The target was a GLPGLI family protein from Flavobacterium.

Target sequence: MKKIFNILIVLMLFFYEKGYSQQLVQNINEIHRLKDYEGLFVNKPLKDLLKEIKPQIKTVIGFNDYPGFFNFRFTTLEQQRLRQGSVQDRVSLYVTIKEQFNWNWEERPKGKEVIWTNEDVVKYGNLTVVKIEVVTKK

Starting nanobody (VHH), numbered sequentially along the chain: QVQLVESGGGLVQAGDSLRLSCAASGRLIGIDYLGWFRQAPGKERERVASIELATRETDYADSVKGRFTISRDNAKRTLYLQMNTLKPEDTAVYYCAAATLDRWSYWGQGTQVTVSS

Computed backbone of the complex, before any changes:
Amino acid sequence: MKKIFNILIVLMLFFYEKGYSQQLVQNINEIHRLKDYEGLFVNKPLKDLLKEIKPQIKTVIGFNDYPGFFNFRFTTLEQQRLRQGSVQDRVSLYVTIKEQFNWNWEERPKGKEVIWTNEDVVKYGNLTVVKIEVVTKK
Amino acid sequence: QVQLVESGGGLVQAGDSLRLSCAASGRLIGIDYLGWFRQAPGKERERVASIELATRETDYADSVKGRFTISRDNAKRTLYLQMNTLKPEDTAVYYCAAATLDRWSYWGQGTQVTVSS
């Protein structure tokens, strides 16, 4: 009874915030909320998950694993290689996808290989979320 | 959690080639690099080669450039180190490793490579 009540309260607060156009994640240190409320996103389109993220996604990499997944980060590749950016900004959001998809570095737009574009929303945004994992600092 | 198991080590003569394999089990969540390290007796462990998973860019220690090649099977969880023109100085225990952004956190048990003159 109390667990069901708490779940309902969380869902009600989520819908209340959506009514005020408030995204679930307002800053990078709140990325864990996507995992905490994973049930709101599983079996739903990737684009609906990404719409809840206010901080700018600065890199995206797709992995043709089985099952495949995306890694979303809030630092540039240069910052990652140089270990720049604050520790809290070095969070990685991993989203596992139900459908098989194709991600190939050589086919990415030159100069935008890791940039999440409007074309990517069309191509990948309707893919089905299966699992969310958040990896924070070292 | 990723687990790494090396194979392919052995005793060879100078000038020979040898190919090391590293089987990775588990998912590569949180992993940015895969690599090969080696440790000769009485020496510190050193990085031999690495590959960045996101871009497939490789990097090599100066002592092995042009002789060793790191590669990864795109469809498999296997990392390779092709070692050509082996020298006695290459004698060491070779370790497969996986890194987060900050450090090399996952290690195999190692495989011995011995190069006789």
């Amino acid at each position: 009874m109390k667990k069901i009540f708490n779940i309902l309260i969380v869902l009600m607060l989520f819908f209340y915030e959506k009514g005020y156009s408030q995204q679930l994640v307002q800053n990078i240190n709140e990325i864990h909320r996507l995992k905490d409320y994973e049930g709101l996103f599983v079996n739903k389109p990737l684009k609906d998950l990404l719409k809840e993220i206010k901080p700018q996604i600065k890199t995206v990499i797709g992995f043709n694993d089985y099952p495949g997944f995306f890694n979303f980060r809030f630092t540039t590749l240069e910052q990652q290689r140089l270990r720049q950016g604050s520790v809290q900004d070095r969070v990685s959001l991993y989203v596992t996808i139900k459908e098989q998809f194709n991600w190939n570095w050589e086919e990415r737009p030159k100069g935008k290989e890791v940039i999440w574009t409007n074309e990517d929303v069309v191509k990948y945004g309707n893919l089905t979320v299966v699992k969310i994992e958040v990896v924070t600092k070292k | 959690q990723v687990q790494l198991v090396e194979s392919g080590g052995g005793l060879v003569q100078a000038g020979d080639s040898l190919r090391l394999s590293c089987a990775a089990s588990g998912r590569l969540i949180g992993i940015d690099y895969l690599g090969w390290f080696r440790q000769a007796p009485g020496k510190e462990r050193e990085r031999v080669a690495s590959i960045e998973l996101a871009t497939r860019e490789t990097d090599y220690a100066d002592s092995v450039k042009g002789r060793f090649t790191i590669s990864r099977d795109n469809a498999k969880r296997t990392l390779y180190l092709q070692m050509n023109t082996l020298k006695p100085e290459d004698t060491a225990v070779y370790y497969c490793a996986a890194a987060t952004l900050d450090r090399w956190s996952y290690w195999g048990q190692g495989t011995q490579v011995t190069v006789s003159s």

All structures and outcomes here came from computed predictions, not from binding measurements.

The first design combined Y33F in CDR1 with D102N in CDR3. Y33 had only grazed target R81, while D102 had made a salt bridge with target R90 and a backbone hydrogen bond to R83. Predicted binding was reduced, and the starting nanobody remained the incumbent. No reliable pose emerged, though removing a negative charge beside two arginines was a plausible cause.

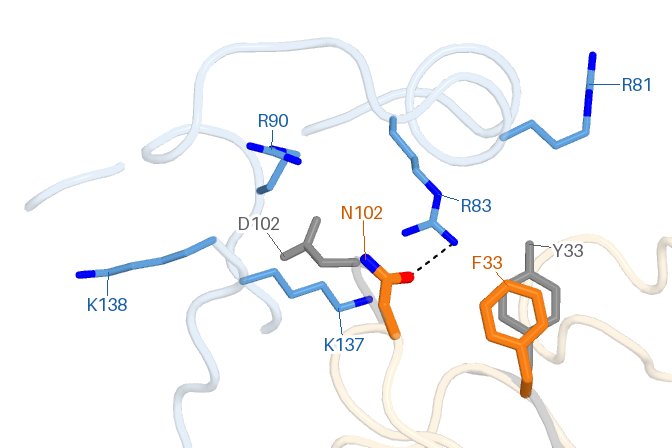
D102N and Y33F near target R81, R83 and R90, with old side chains gray, new ones orange and target residues blue. Each close-up shows one of several predicted models, with close polar atoms joined by dashes; some don't hold up in repeat predictions, and the text doesn't count them.

I29K in CDR1 came with R56Y in CDR2. I29 had rested against target F69, Y94 and E133, and R56 had paired with target E106. Predicted affinity decreased sharply. The binder could not be placed with confidence; a charge forced against two aromatic rings may have been costly, but neither swap was tested alone.

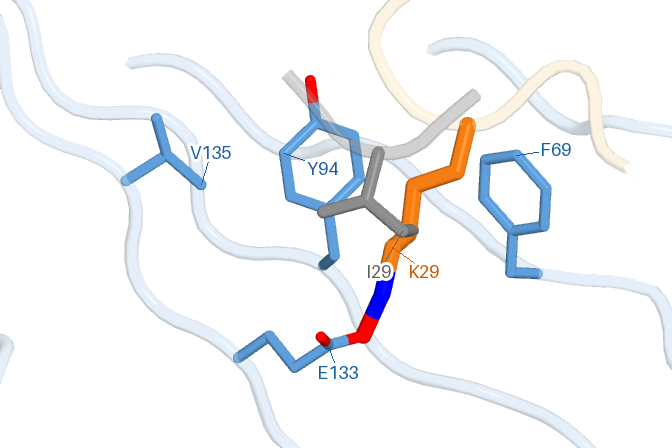
I29K beside target F69, Y94 and E133.

Next came L28S in CDR1 and T55L in CDR2. L28 had lacked a consistent partner, and T55 had leaned on target W105. Predicted binding was improved, and this design became the incumbent. S28 made two hydrogen bonds to target D65, one involving backbone, while L55 settled against target L77 and R81. New polar contacts, added hydrophobic surface or both apparently outweighed losing binder E52's salt bridge to target R81 and binder L101's packing.

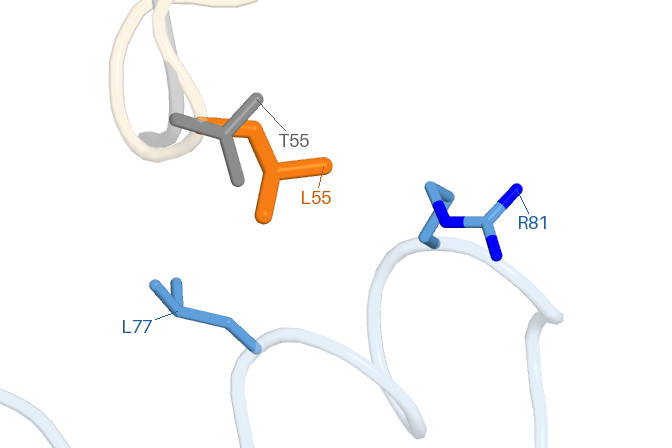
T55L near target L77 and R81, with the old binder overlaid on the new pose.

R27K in CDR1 was paired with L101M in CDR3. R27 had hydrogen-bonded to target T96 and formed a salt bridge with E133, whereas L101 had merely brushed target T136. The design scored below the incumbent. K27 lost both interactions and sat near the positive target K131, M101 made little contact, and binder S28 lost its backbone hydrogen bond. Lysine perhaps lacked the reach and hydrogen-bonding capacity of arginine.

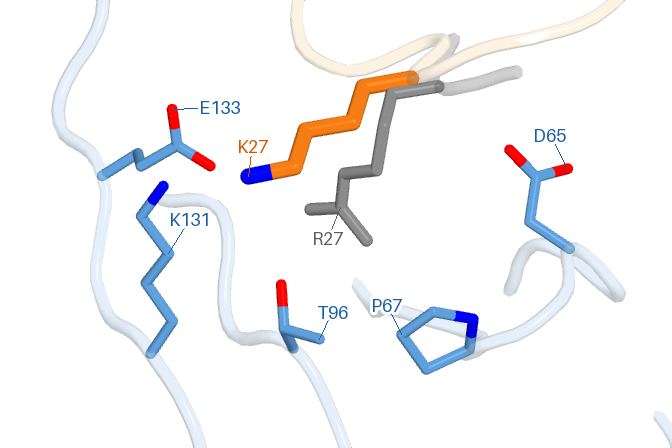
R27K among target T96, K131 and E133.

Another design carried G26K in CDR1 and L55W in CDR2. G26 had made slight contact with target D65, and L55 had lain against target L77 and R81. It was predicted to bind much more weakly. Without a dependable pose, crowding by either larger side chain was only a guess.

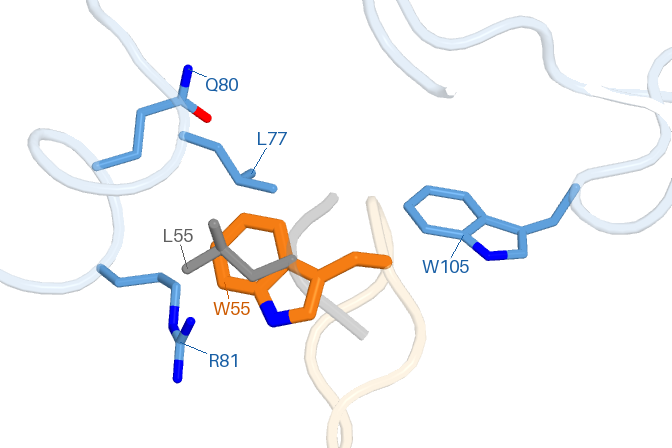
L55W beside target L77, R81 and W105.

I29L altered the CDR1 side chain nestled against target F69, Y94 and E133. Predicted affinity decreased. Leucine touched the same three residues, so the contacts did not explain the result; isoleucine's beta-branched shape may simply have fitted better.

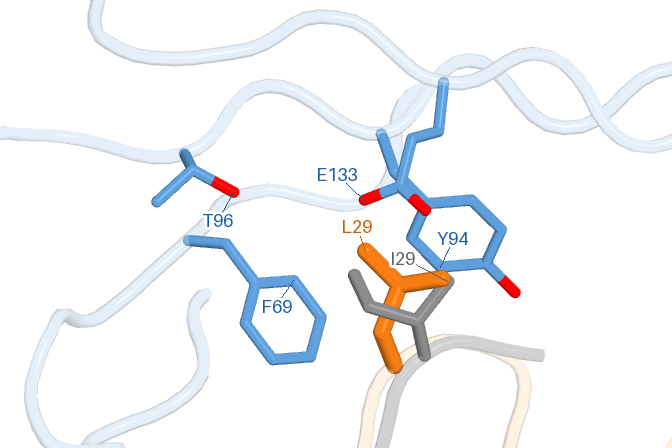
I29L with target F69, Y94 and E133.

R56G removed a CDR2 side chain that now lay on target W105. Predicted binding was greatly improved, and the swap joined L28S and T55L in the incumbent. G56 itself scarcely reached the target, but its neighbours adjusted: E52 regained target R81, A54 met target L77, and L55 reached target E113, although L55 and E57 stopped packing against target R81. Glycine's small size or flexibility probably let the loop seat more snugly.

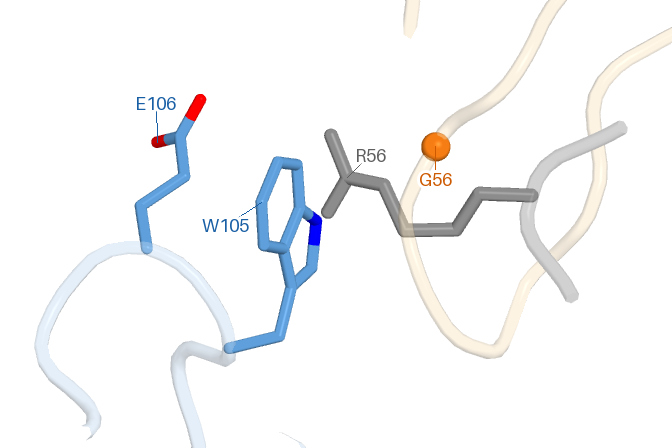
R56G near target W105 and E106.

S28N and G30P both fell in CDR1. S28 had hydrogen-bonded to target D65 and sat against F63 and F69, while G30 had made a backbone hydrogen bond to target Y94. This design scored far below the incumbent, and its pose was uncertain. Proline restricts the backbone and lacks an amide hydrogen, and asparagine needs more room than serine, so either could have unsettled the loop.

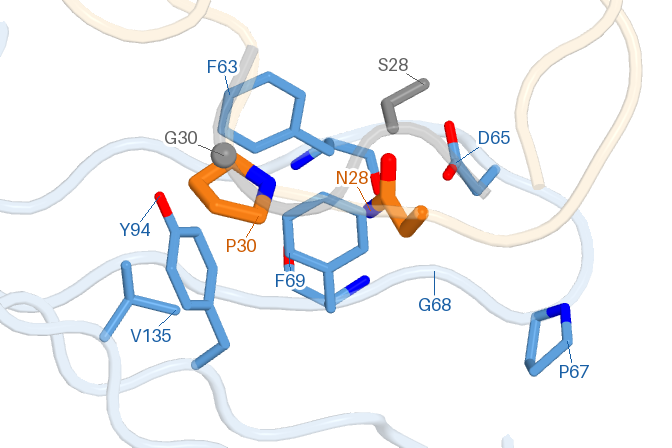
S28N and G30P overlaid on the earlier pose, near target F63, D65, F69 and Y94.

L55G replaced the CDR2 leucine lodged among target L77, W105, E113 and V114. Predicted affinity decreased steeply. Glycine kept only glancing contacts, and binder A54 lost its packing against target L77. This single swap suggested that the largely hydrophobic patch needed a side chain to fill it.

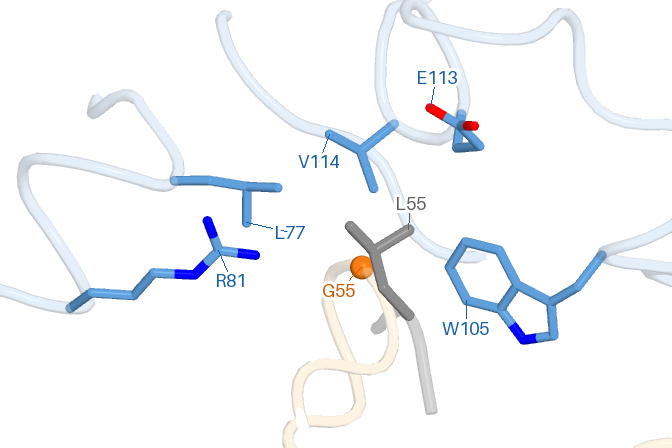
L55G among target L77, W105, E113 and V114.

D32N in CDR1 and E57A in CDR2 neutralized two acids, which had formed salt bridges with target R73 and R81, respectively. Predicted binding was reduced. N32 kept a hydrogen bond to target R73, A57 had no lasting contact, and binder D102 lost a salt bridge to target R83. Charge pairing with these arginines probably mattered, though each swap's share was unknown.

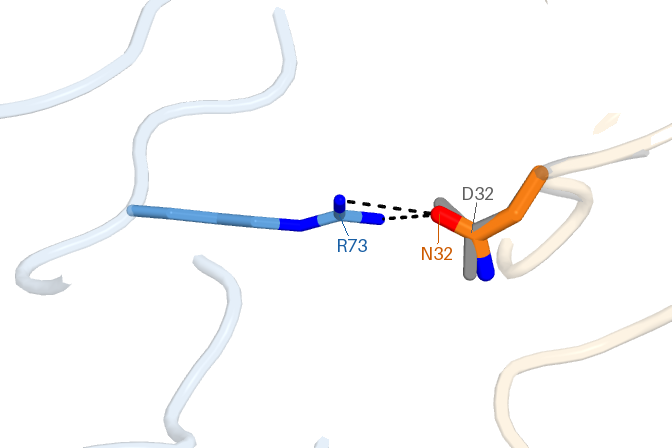
D32N beside target R73.

G26P in CDR1 accompanied L101E in CDR3. Both old residues had touched the target lightly, G26 at target D65 and L101 at target V135 and T136. The pair was predicted to bind more weakly. E101 gained a salt bridge to target R73 and a backbone hydrogen bond to R83, but P26 had no stable partner. Binder S28 lost its packing against target F69 and one hydrogen bond to target D65, and framework R77 lost its salt bridge to that aspartate. Those losses, possibly caused by proline, seemed to outweigh the gains.

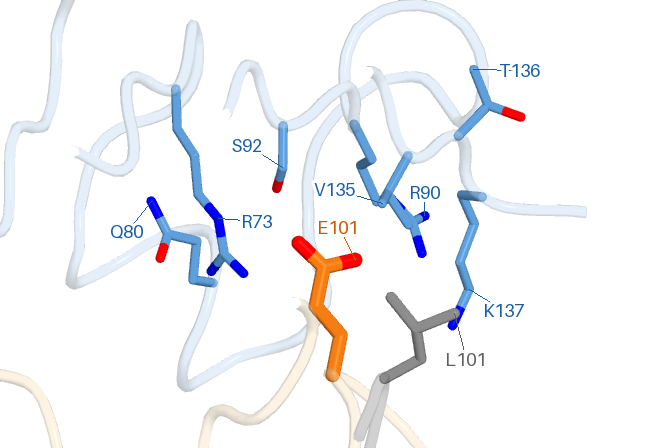
L101E near target R73, V135 and T136.

I31Y changed a CDR1 residue that had only skimmed target F63. Predicted binding was strongly reduced. No trustworthy pose was available to explain this, although isoleucine may have supported the loop's shape in a way tyrosine could not.

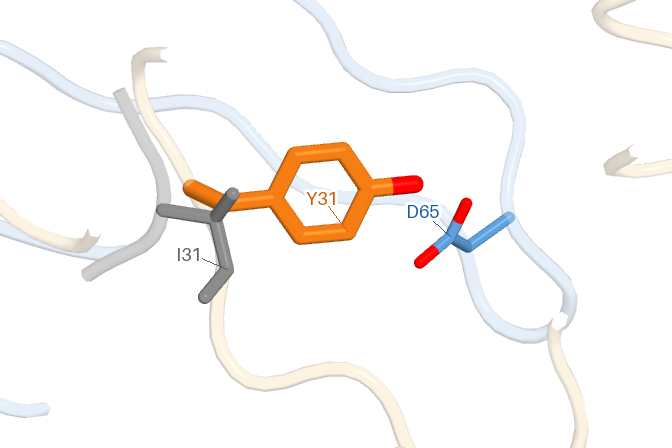
I31Y shown with target D65.

G30D in CDR1 and G56F in CDR2 gave side chains to two glycines. G30 had formed a backbone hydrogen bond with target Y94, and G56 had just reached target W105. The design scored below the incumbent. D30 kept that bond and added a salt bridge to target K137, and F56 rested on target W105, but binder L55 lost its packing against target V114. The added contacts may have come at the expense of loop fit.

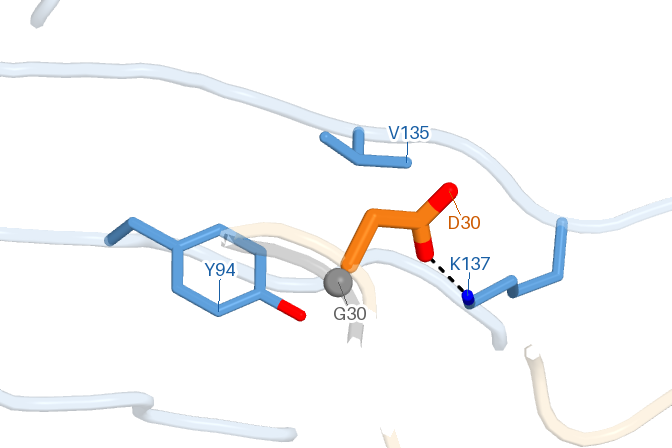
G30D near target Y94, V135 and K137.

T100D and R103E placed acids at two CDR3 positions that had made no persistent target contact. Predicted affinity increased, and both swaps entered the incumbent. D100 lay against target K137 and formed a salt bridge with it, while E103 stayed unpartnered. That bridge was the most visible explanation, but E103 could also have helped by making the loop more negative near a basic surface.

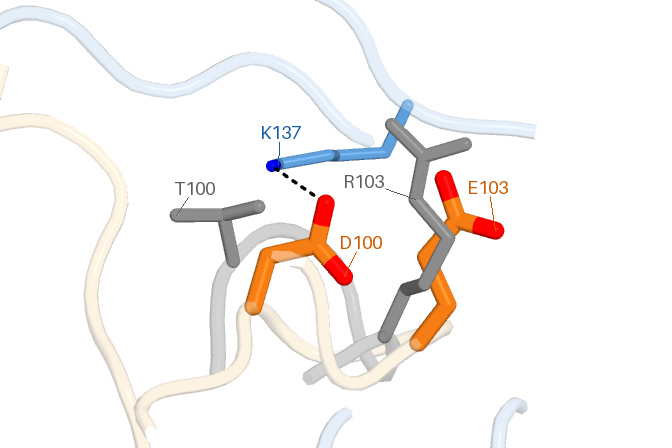
T100D and R103E with target K137.

A54V and E57M were made together in CDR2. A54 had fitted against target I61 and L77, and E57 had paired with target R81. Predicted affinity decreased markedly, and the complex could not be modelled reliably. Valine may have been too bulky, and methionine could not make the salt bridge, but their effects were not separable.

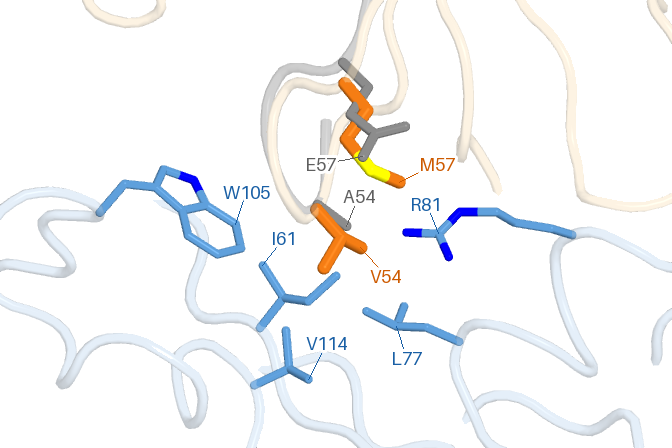
A54V and E57M near target I61, L77 and R81.

L53W enlarged a CDR2 residue in faint contact with target F63 and W105. It scored far below the incumbent. W53 pressed against target I61 and F63, and the pose moved. CDR3 picked up contacts, but binder S28, I29 and A54 lost packing against target F69, Y94 and L77, respectively. The large ring probably levered the binder out of its better fit.

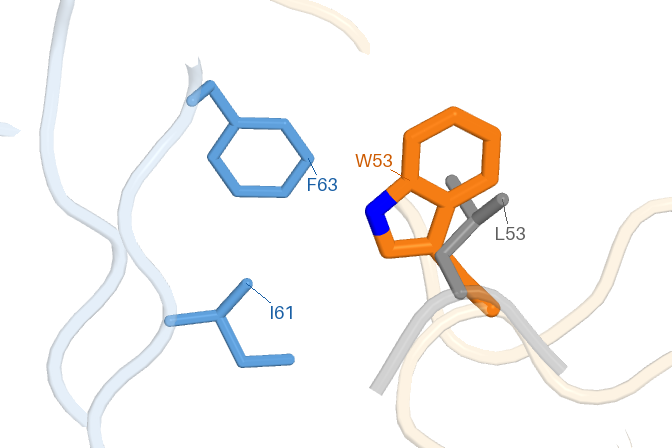
L53W beside target I61 and F63.

Y33F was then made alone, removing the hydroxyl from the CDR1 tyrosine that had grazed target R81. Predicted binding was essentially unchanged, and the incumbent stayed. F33 made no regular contact, and binder D100 lost its packing against target K137. The hydroxyl seemed dispensable, which pointed to D102N as the likelier liability in the first design, although the background had since changed.

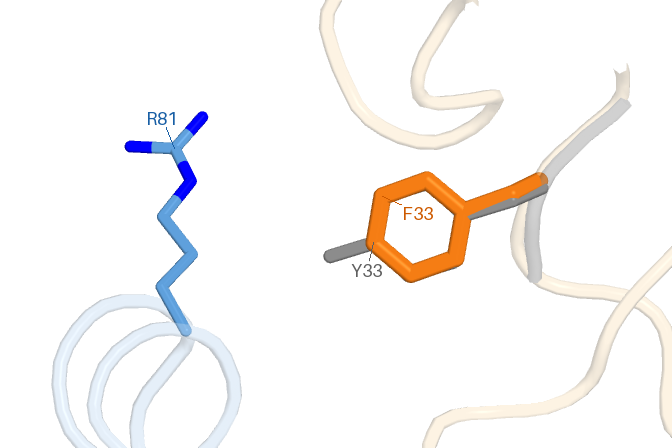
Y33F near target R81.

The best design overall carried L28S, T55L, R56G, T100D and R103E. It was predicted to bind much more tightly than the starting nanobody, with a confidently modelled interface.

Final sequence: QVQLVESGGGLVQAGDSLRLSCAASGRSIGIDYLGWFRQAPGKERERVASIELALGETDYADSVKGRFTISRDNAKRTLYLQMNTLKPEDTAVYYCAAADLDEWSYWGQGTQVTVSS

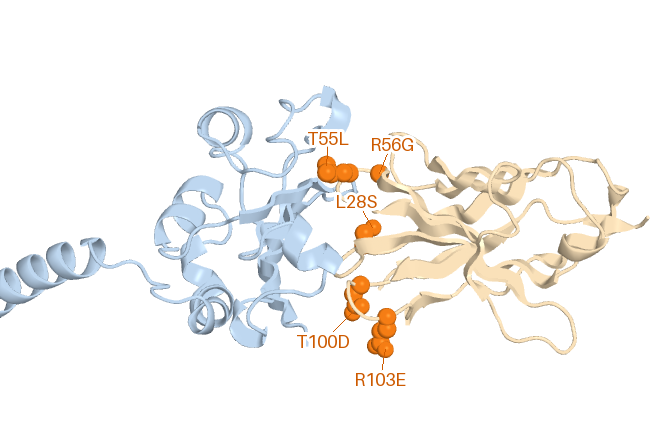
The whole final complex, with the target pale blue, the binder pale orange and side chains that differ from the start as orange spheres.

In CDR1, the predictions favored arginine at 27 for target E133, a small hydrogen-bonding serine at 28 for target D65, isoleucine at 29 against target F69 and Y94, and glycine at 30. In CDR2, they favored a small alanine at 54, leucine at 55 in the patch around target L77, W105 and V114, and glycine at 56. They also favored acids facing the target's basic residues: binder D32 with target R73, binder E52 and E57 with target R81, binder D100 with target K137, and probably aspartate at 102. Among these preferences, single swaps supported those at 29, 55 and 56; the rest were inferred from paired swaps or modelled contacts.

The predictions disfavored large aromatics at binder positions 31 and 53 and loss of the side chain at 55. Designs that put proline or lysine in CDR1, or neutralized the paired acids, also scored below their incumbents. Extra contacts did not raise predicted affinity when they came with losses at binder S28, or with L55 losing its hold on target V114.